# Nanobody substitutions against a Bdellovibrio bacteriovorus outer membrane protein

Target: MKNLLITGALVLAAMTAMAEAKIGFVDMQKAIKATSAGKKATAELDAQFESEKKNFEKKEAELKTMAQDLEKKKAVMSEEAFKAKQIEYQKAVMAFRDSMAKSQNEIQKKQEQLTAPILEKMEKVIAQVSKEKGFTMVLQDTRMIVYSVAEVDLTEDVVKAYEKEK

Starting nanobody (both chains numbered sequentially): QVQLQESGGGLVQAGGSLRLSCAASGTNITRSNMGWYRQAPGKERELVAGILFWVVPIYADSVKSRFTISRDNAKNTVYLQMNSLKPEDTAVYYCAAKDYSSIGGPYWGQGTQVTVSS

Predicted structure:
Amino acid sequence: MKNLLITGALVLAAMTAMAEAKIGFVDMQKAIKATSAGKKATAELDAQFESEKKNFEKKEAELKTMAQDLEKKKAVMSEEAFKAKQIEYQKAVMAFRDSMAKSQNEIQKKQEQLTAPILEKMEKVIAQVSKEKGFTMVLQDTRMIVYSVAEVDLTEDVVKAYEKEK
Amino acid sequence: QVQLQESGGGLVQAGGSLRLSCAASGTNITRSNMGWYRQAPGKERELVAGILFWVVPIYADSVKSRFTISRDNAKNTVYLQMNSLKPEDTAVYYCAAKDYSSIGGPYWGQGTQVTVSS
Repeated sequence: MKNLLITGALVLAAMTAMAEAKIGFVDMQKAIKATSAGKKATAELDAQFESEKKNFEKKEAELKTMAQDLEKKKAVMSEEAFKAKQIEYQKAVMAFRDSMAKSQNEIQKKQEQLTAPILEKMEKVIAQVSKEKGFTMVLQDTRMIVYSVAEVDLTEDVVKAYEKEK
Repeated sequence: QVQLQESGGGLVQAGGSLRLSCAASGTNITRSNMGWYRQAPGKERELVAGILFWVVPIYADSVKSRFTISRDNAKNTVYLQMNSLKPEDTAVYYCAAKDYSSIGGPYWGQGTQVTVSS
């Protein structure tokens, strides 16, 4: 009687140890770009980027103009007037540096605000689709895949599931 | 898909120099935060140098003044000039990119080995 219980336990342990891995993949960029939420967030970020770039370019051009004017007028200015203009230019450069640091922080915050909800939902949807189809692991980086069958590419299934869960 | 290809690693004696290159495709590096990271055996991957949207370089304290990050927009390529190399700089160096509008990422290259012998 005791030997039957030991045999049963070994069989259960062997079955769990021999469970097969089923590995799928998702092209995350393709999936995100195919969703309406992804397209909208990308368009908002593109617009913000172009706005910030124009603002940066304007400020940079203003500093170049100040530097050029200072150089052109050096010979016709008094020493006191030239030094005052140099101080003004130096202050403008420091303000520009501070503005760039603030702009970088605001850009990062906006990126997180717009992208975090999409990434969170995408992760949930990937897990859901993967469990339903019996996958044990899903990869998001396809660069190391030399060969796969179509059934392990979950990208379209994930997009469909993402759009339904609205 | 974004692809990053590192090159320029190798074996060098302490005090020597190397230049790493990261050629990018599928993203425009002028719209991206670009970075070099390194990972020594048994250690976590750490930021070495970054170049931000506005061409503002940032550096880890351990490499300041020795390493310089730069980019060539026409070639869509980022560089890491490594001078005065030390044995503790030995690691696999990875390029990373995150486009401003990207919802995924960051994206990583496969890495290039840098070995600095004493």

Every structure and binding effect here was computed, not measured.

## V56T+Y100F+S101D+I103R

This mutant's predicted affinity fell sharply, and it had no reliable pose. The binder's Ile103 had sat against target Ile32, Ile118 and Leu119, a greasy patch ill-suited to arginine. Binder Ser101 had hydrogen-bonded to target Asp46, which aspartate might repel. Neither suspect was tested alone.

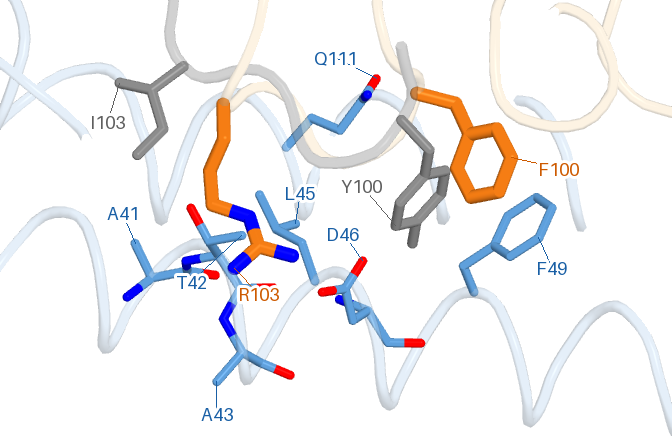
Y100F and I103R overlaid on the parent's pose near target Leu45, Asp46 and Phe49, with old side chains gray, new ones orange and target residues blue. In every panel, a dashed line is a polar contact in that particular model; only those that persist from model to model count as bonds in the text.

## L52S+D99S+I103R

This combination was classed as strongly affinity-reducing in the prediction, with no dependable pose. Arginine again replaced the hydrophobic Ile103, though serine also displaced binder Leu52, which had rested on target Gln104.

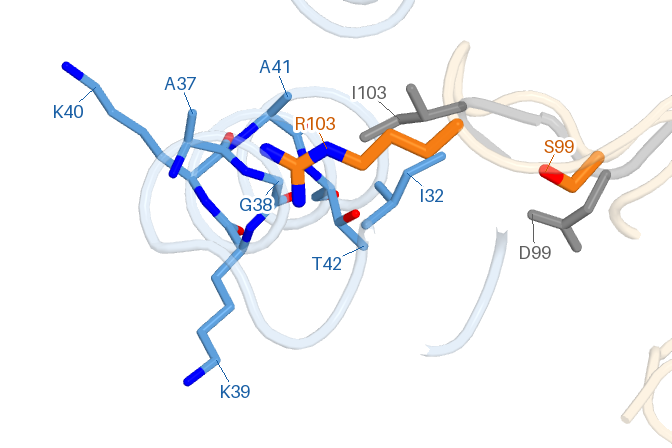
I103R and D99S overlaid on the parent's pose near target Ile32, Gly38 and Thr42.

## L52F+F53L+Y100W+S101A

These substitutions basically left predicted binding as it was, so the parent sequence stayed. Binder Trp100 kept tyrosine's packing on target Leu45, Phe49 and Ile107, while Ala101 gave up the hydrogen bond to target Asp46. That bond seemed dispensable here.

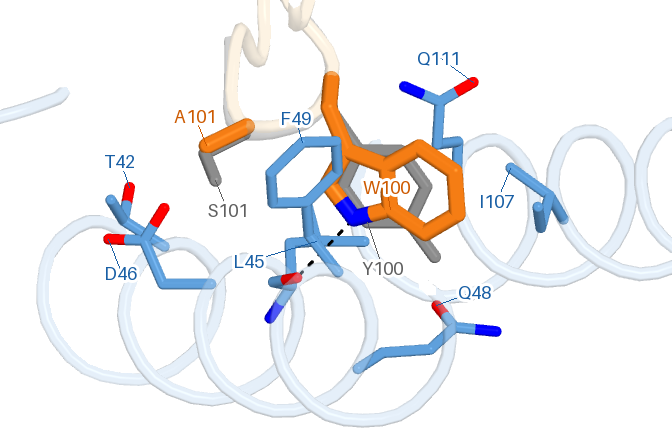
Y100W and S101A near target Leu45, Asp46 and Phe49.

## T30P+W54I+Y100L+Y107I

This binder was predicted to underperform the parent sequence, and its pose was uncertain. It lost three aromatic side chains, including Trp54, which had lain against target Glu52, Lys53, Phe56 and Ile107. Isoleucine may have covered that broad surface poorly.

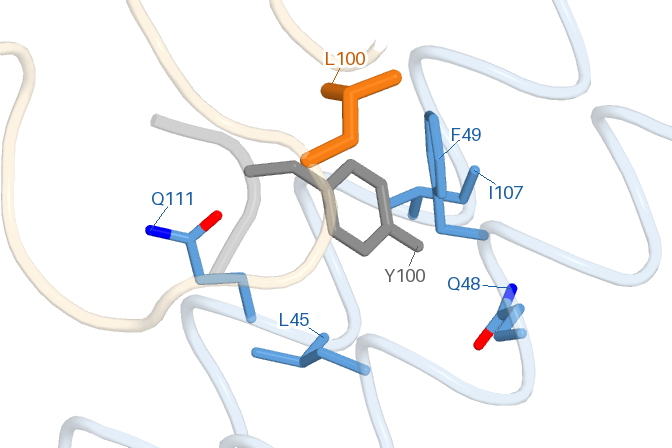
Y100L near target Leu45, Phe49 and Ile107.

## I103L

The I103L mutant's computed affinity decreased, and no convincing pose emerged. Leucine is as hydrophobic as isoleucine but branches farther from the backbone, so shape probably mattered against target Ile32, Thr115 and Ile118, at least with this surrounding loop.

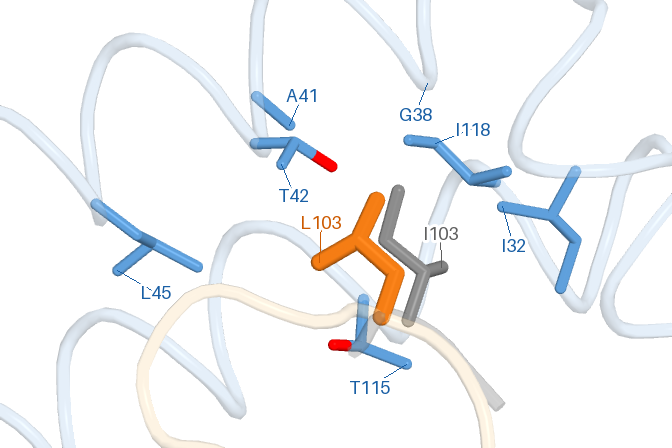
I103L near target Ile32, Thr115 and Ile118.

## S101T

S101T came out as affinity-reducing in the model, without a trustworthy pose. Threonine retains the hydroxyl that bonded to target Asp46, so the old contact did not explain the loss. Its extra methyl may have fitted poorly in this version of CDR3.

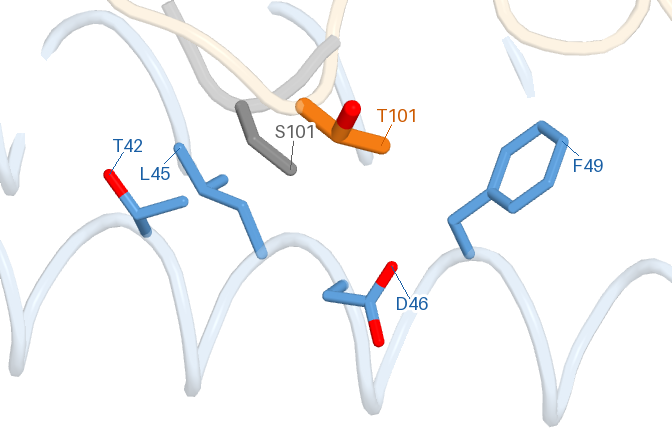
S101T near target Thr42, Leu45 and Asp46.

## W54R

What W54R did was cut predicted binding drastically, leaving the pose unresolved. A flexible cation replaced the flat ring lying on target Phe56 and Ile107. Lost hydrophobic packing likely outweighed any attraction to target Glu52.

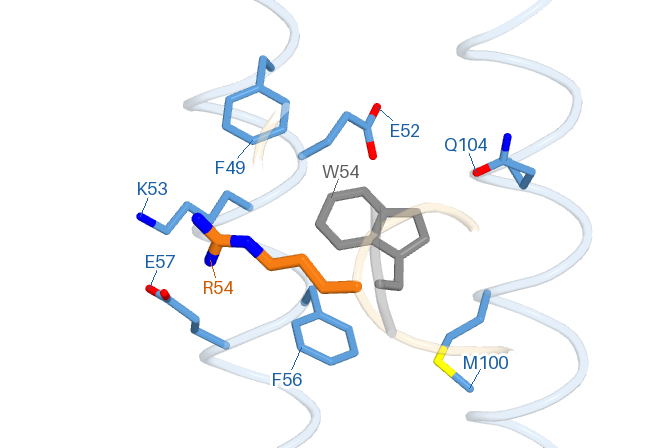
W54R overlaid on the parent's pose near target Glu52, Lys53 and Phe56.

## S101Y+I103W+Y107S

This binder was expected to fall far short of the parent sequence and could not be placed reliably. Large rings at 101 and 103 may have crowded the target helices, while serine removed the ring that binder Tyr107 had laid against target Gln29.

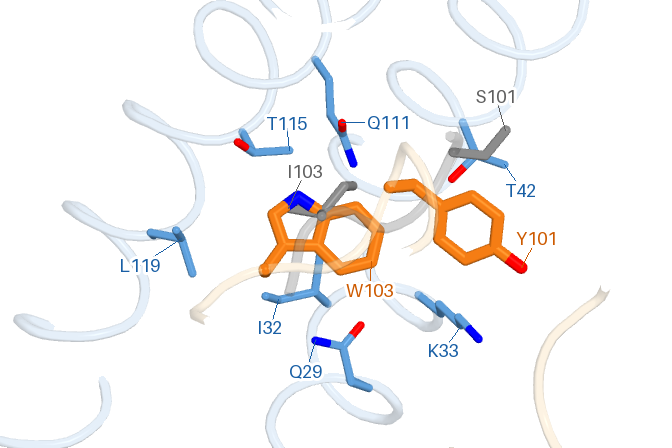
I103W and S101Y near target Ile32, Thr42 and Leu119.

## L52G

Predicted affinity increased with L52G, which became the parent sequence. Glycine gave up leucine's packing on target Gln104, but binder Trp54 gained hydrogen bonds to target Ser103 and Gln104, and binder Asp99 gained a backbone bond to target Gln111. Glycine perhaps let CDR2 settle closer, offsetting the loss of binder Arg31's salt bridge to target Glu50 and binder Tyr100's contacts with target Gln48.

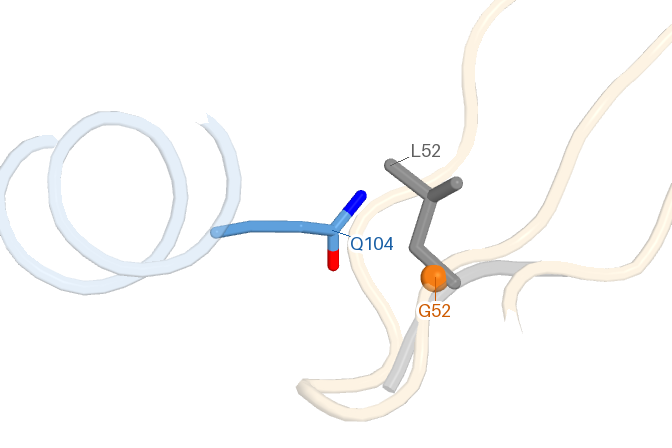
L52G beside target Gln104.

## R31L+G52A+Y100F

The prediction classed this mutant as strongly affinity-reducing, with no settled pose. Phenylalanine lacked the hydroxyl of binder Tyr100, now hydrogen-bonded to target Asp46. Leu31 removed a positive charge near that same aspartate, and Ala52 stiffened CDR2. Their effects could not be separated.

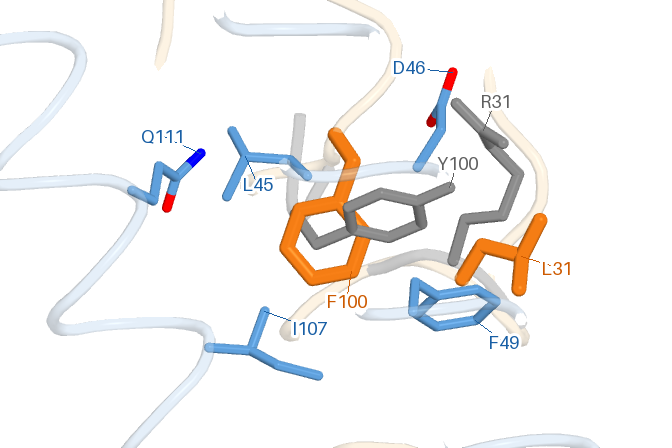
Y100F and R31L overlaid on the parent's pose near target Asp46 and Phe49.

## G52L+Y100W+S101G+Y107R

Together these greatly reduced modelled binding and left the pose in doubt. Restoring Leu52 presumably surrendered glycine's benefit, while Gly101 may have loosened CDR3. Trp100 had been tolerated in an earlier combination, making it a less obvious culprit.

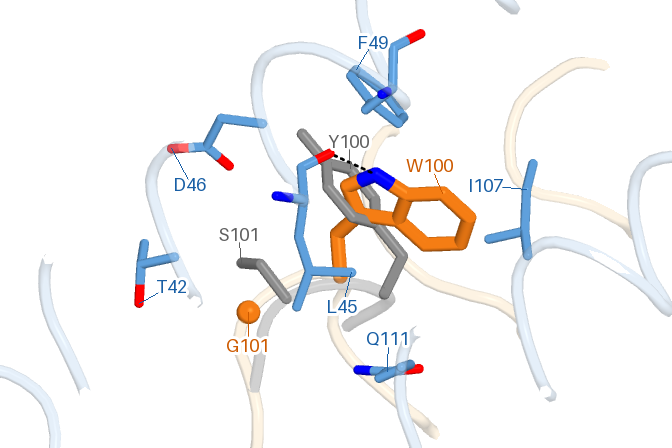
Y100W and S101G near target Leu45, Asp46 and Phe49.

## N33W+D99S+Y100F

This binder performed like the parent sequence in the prediction and was not kept. Its Phe100 lost the bond to target Asp46 but packed on target Leu45, Phe49, Ile107 and Gln111, suggesting the hydroxyl was optional. Binder Trp33 only grazed the target, and Arg31 regained its salt bridge to target Glu50.

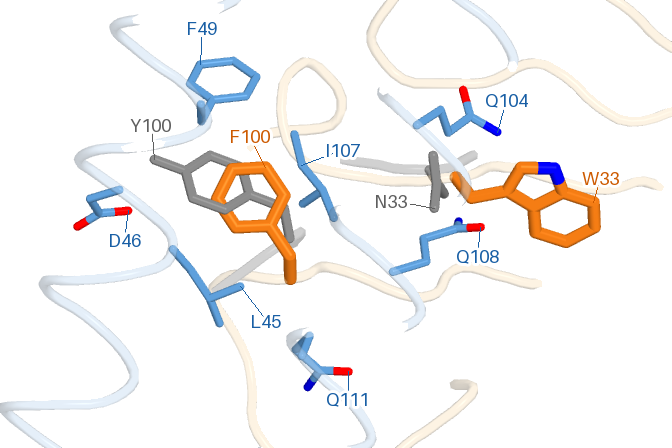
Y100F and N33W near target Phe49, Ile107 and Gln108.

## T30D+W54F+S102G+I103L

Predicted affinity rose, and this mutant became the parent sequence. Binder Phe54 covered the same target residues as tryptophan, losing only the hydrogen bond to target Ser103, while binder Asp30 lay loosely near target Lys53.

CDR3 rearranged: Leu103 packed on target Ile32 and Lys33, and the backbones of Ser101 and Gly105 bonded to target Gln111 and Gln29, respectively. I103L had been unfavorable alone, so the glycines at 52 and 102 may have helped accommodate it.

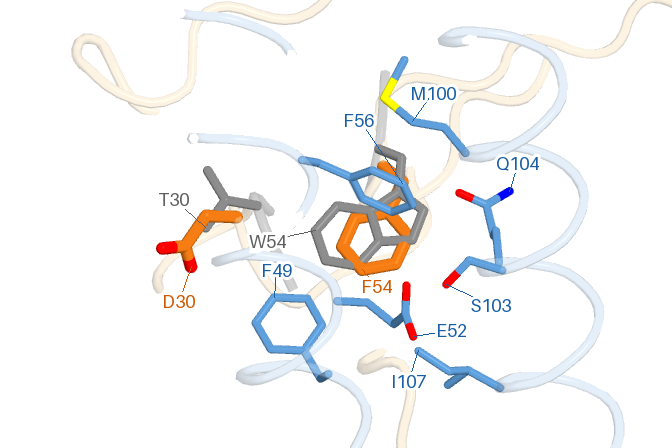
W54F and T30D near target Phe49, Phe56 and Met100.

## G105T

G105T was predicted to be strongly affinity-reducing. Binder Gly105 had made a backbone hydrogen bond to target Gln29, whereas threonine made no lasting target contact. The branched side chain probably disfavored a loop shape that glycine adopted easily.

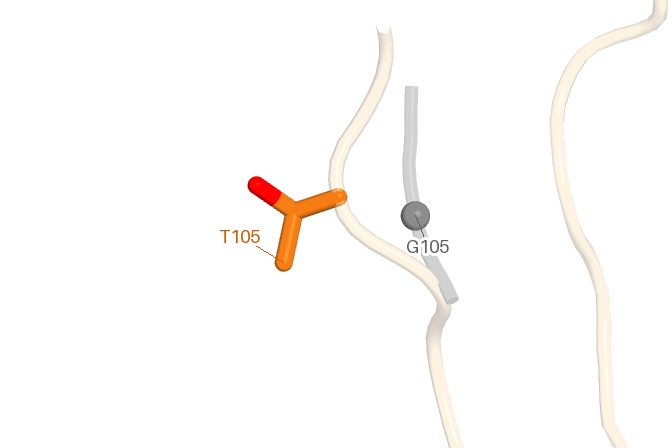
G105T, with the old binder overlaid on the new pose and no target residue close enough to draw.

## F53Y+Y100V+S101T+P106E

This set reduced predicted binding. Binder Tyr53 lost phenylalanine's packing on target Ile107 and Gln108, and Val100 kept only target Phe49 among tyrosine's partners. Binder Gly105 also lost its bond to target Gln29, possibly because replacing the adjacent proline loosened the loop.

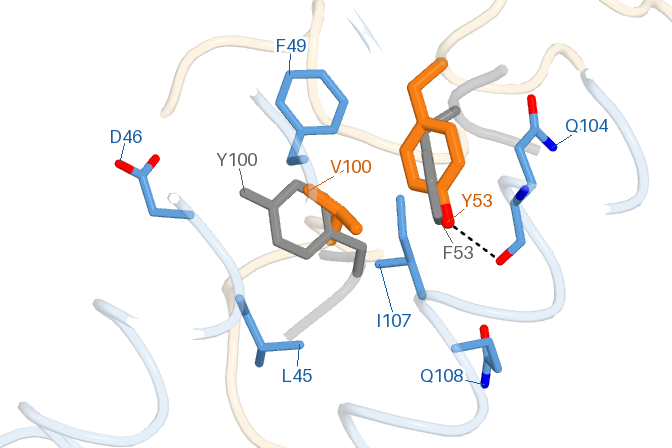
F53Y and Y100V near target Phe49, Gln104 and Ile107.

## V55G+Y100V+S101T

This binder outperformed the parent sequence in the model and replaced it. Its Val100 again packed only on target Phe49, but Thr101 hydrogen-bonded to target Lys33 and packed on Thr42 and Asp46. The backbones of binder Asp99, Val100 and Gly102 now bonded to target Gln111, and that of binder Val56 to target Gln104.

The previous mutant shared Y100V+S101T, so the difference lay in adding Gly55, keeping Phe53 and Pro106, or both.

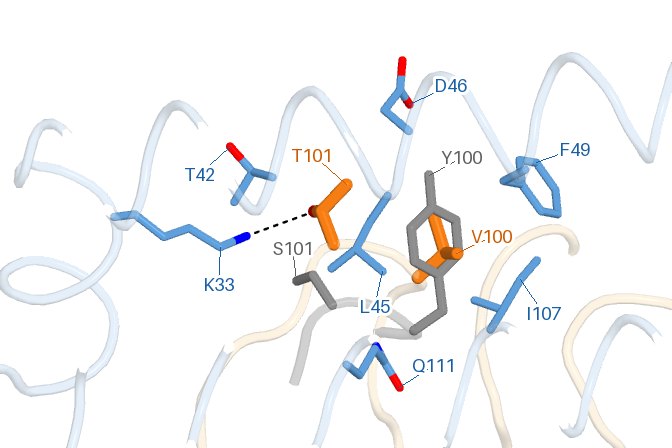
Y100V and S101T near target Lys33, Phe49 and Gln111.

## G55Y+D99N+G102A+Y107F

This mutant's expected affinity decreased. Binder Asn99 and Ala102 kept their backbone bonds to target Gln111, and Phe107 still rested on target Gln29. However, binder Phe54 lost target Phe49 and Ile107, and binder Phe53 lost target Gln108. Neighboring Tyr55 may have shifted both rings.

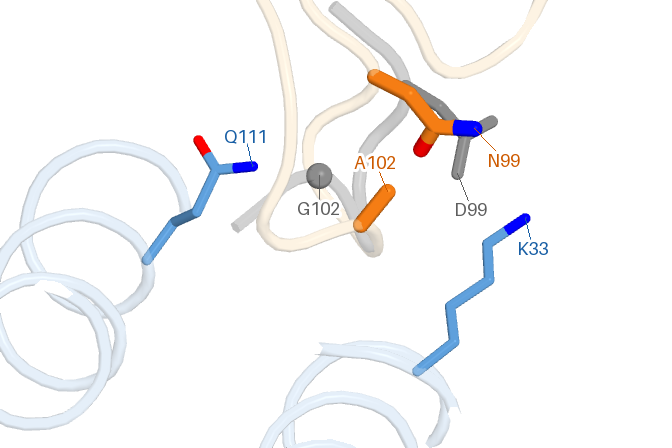
G102A and D99N near target Lys33 and Gln111.

## N33R

N33R was affinity-neutral in the prediction and was not carried forward. Arginine reached far enough to pack on target Gln108, which asparagine had only brushed. Meanwhile, binder Phe53 lost packing on target Gln104 and binder Leu103 lost its backbone bond to target Thr115, perhaps cancelling the gain.

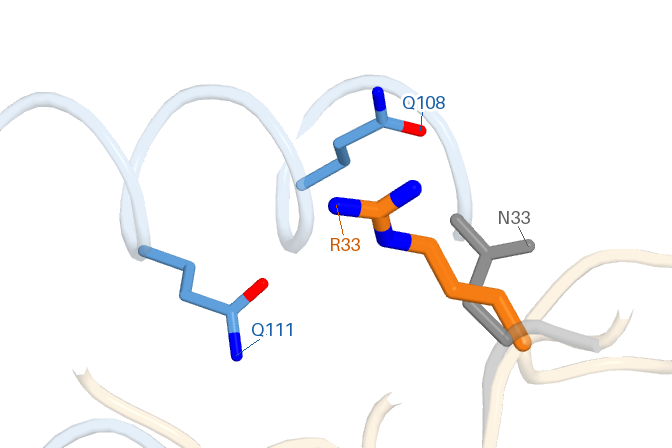
N33R near target Gln108 and Gln111.

## What this target wants from a binder

The best design carried T30D+L52G+W54F+V55G+Y100V+S101T+S102G+I103L. It had a confidently modelled interface and was predicted to bind far better than the starting nanobody.

Final sequence: QVQLQESGGGLVQAGGSLRLSCAASGTNIDRSNMGWYRQAPGKERELVAGIGFFGVPIYADSVKSRFTISRDNAKNTVYLQMNSLKPEDTAVYYCAAKDVTGLGGPYWGQGTQVTVSS

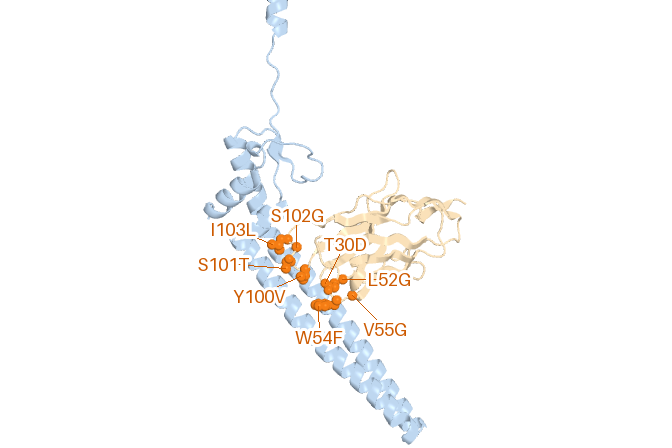
The final complex, with the target pale blue, the binder pale orange and side chains that differ from the start shown as orange spheres.

The predictions favored aromatic rings in CDR2, with binder Phe53 and Phe54 sharing target Phe49 and Ile107, and Phe54 also reaching Phe56 and Met100. In CDR3 they favored a medium-sized hydrophobe at 103 against target Ile32, a hydrophobic or aromatic residue at 100 against target Phe49, and a small side chain at 101. The best design also kept binder Arg31 paired with target Asp46 and Glu50, Val56 on target Met100, and Tyr107 on target Gln29.

Much of the hydrogen bonding ran from the binder's backbone to target Gln29, Gln104 and Gln111, so loop shape appeared to matter. Single substitutions supported glycine at binder positions 52 and 105, while the glycines at 55 and 102 arrived only in combinations.

The predictions argued against arginine at 54, threonine at 105 and, less directly, arginine or tryptophan at 103. Context mattered too: I103L and S101T each lowered predicted binding alone in the starting nanobody, yet both belonged to the best design.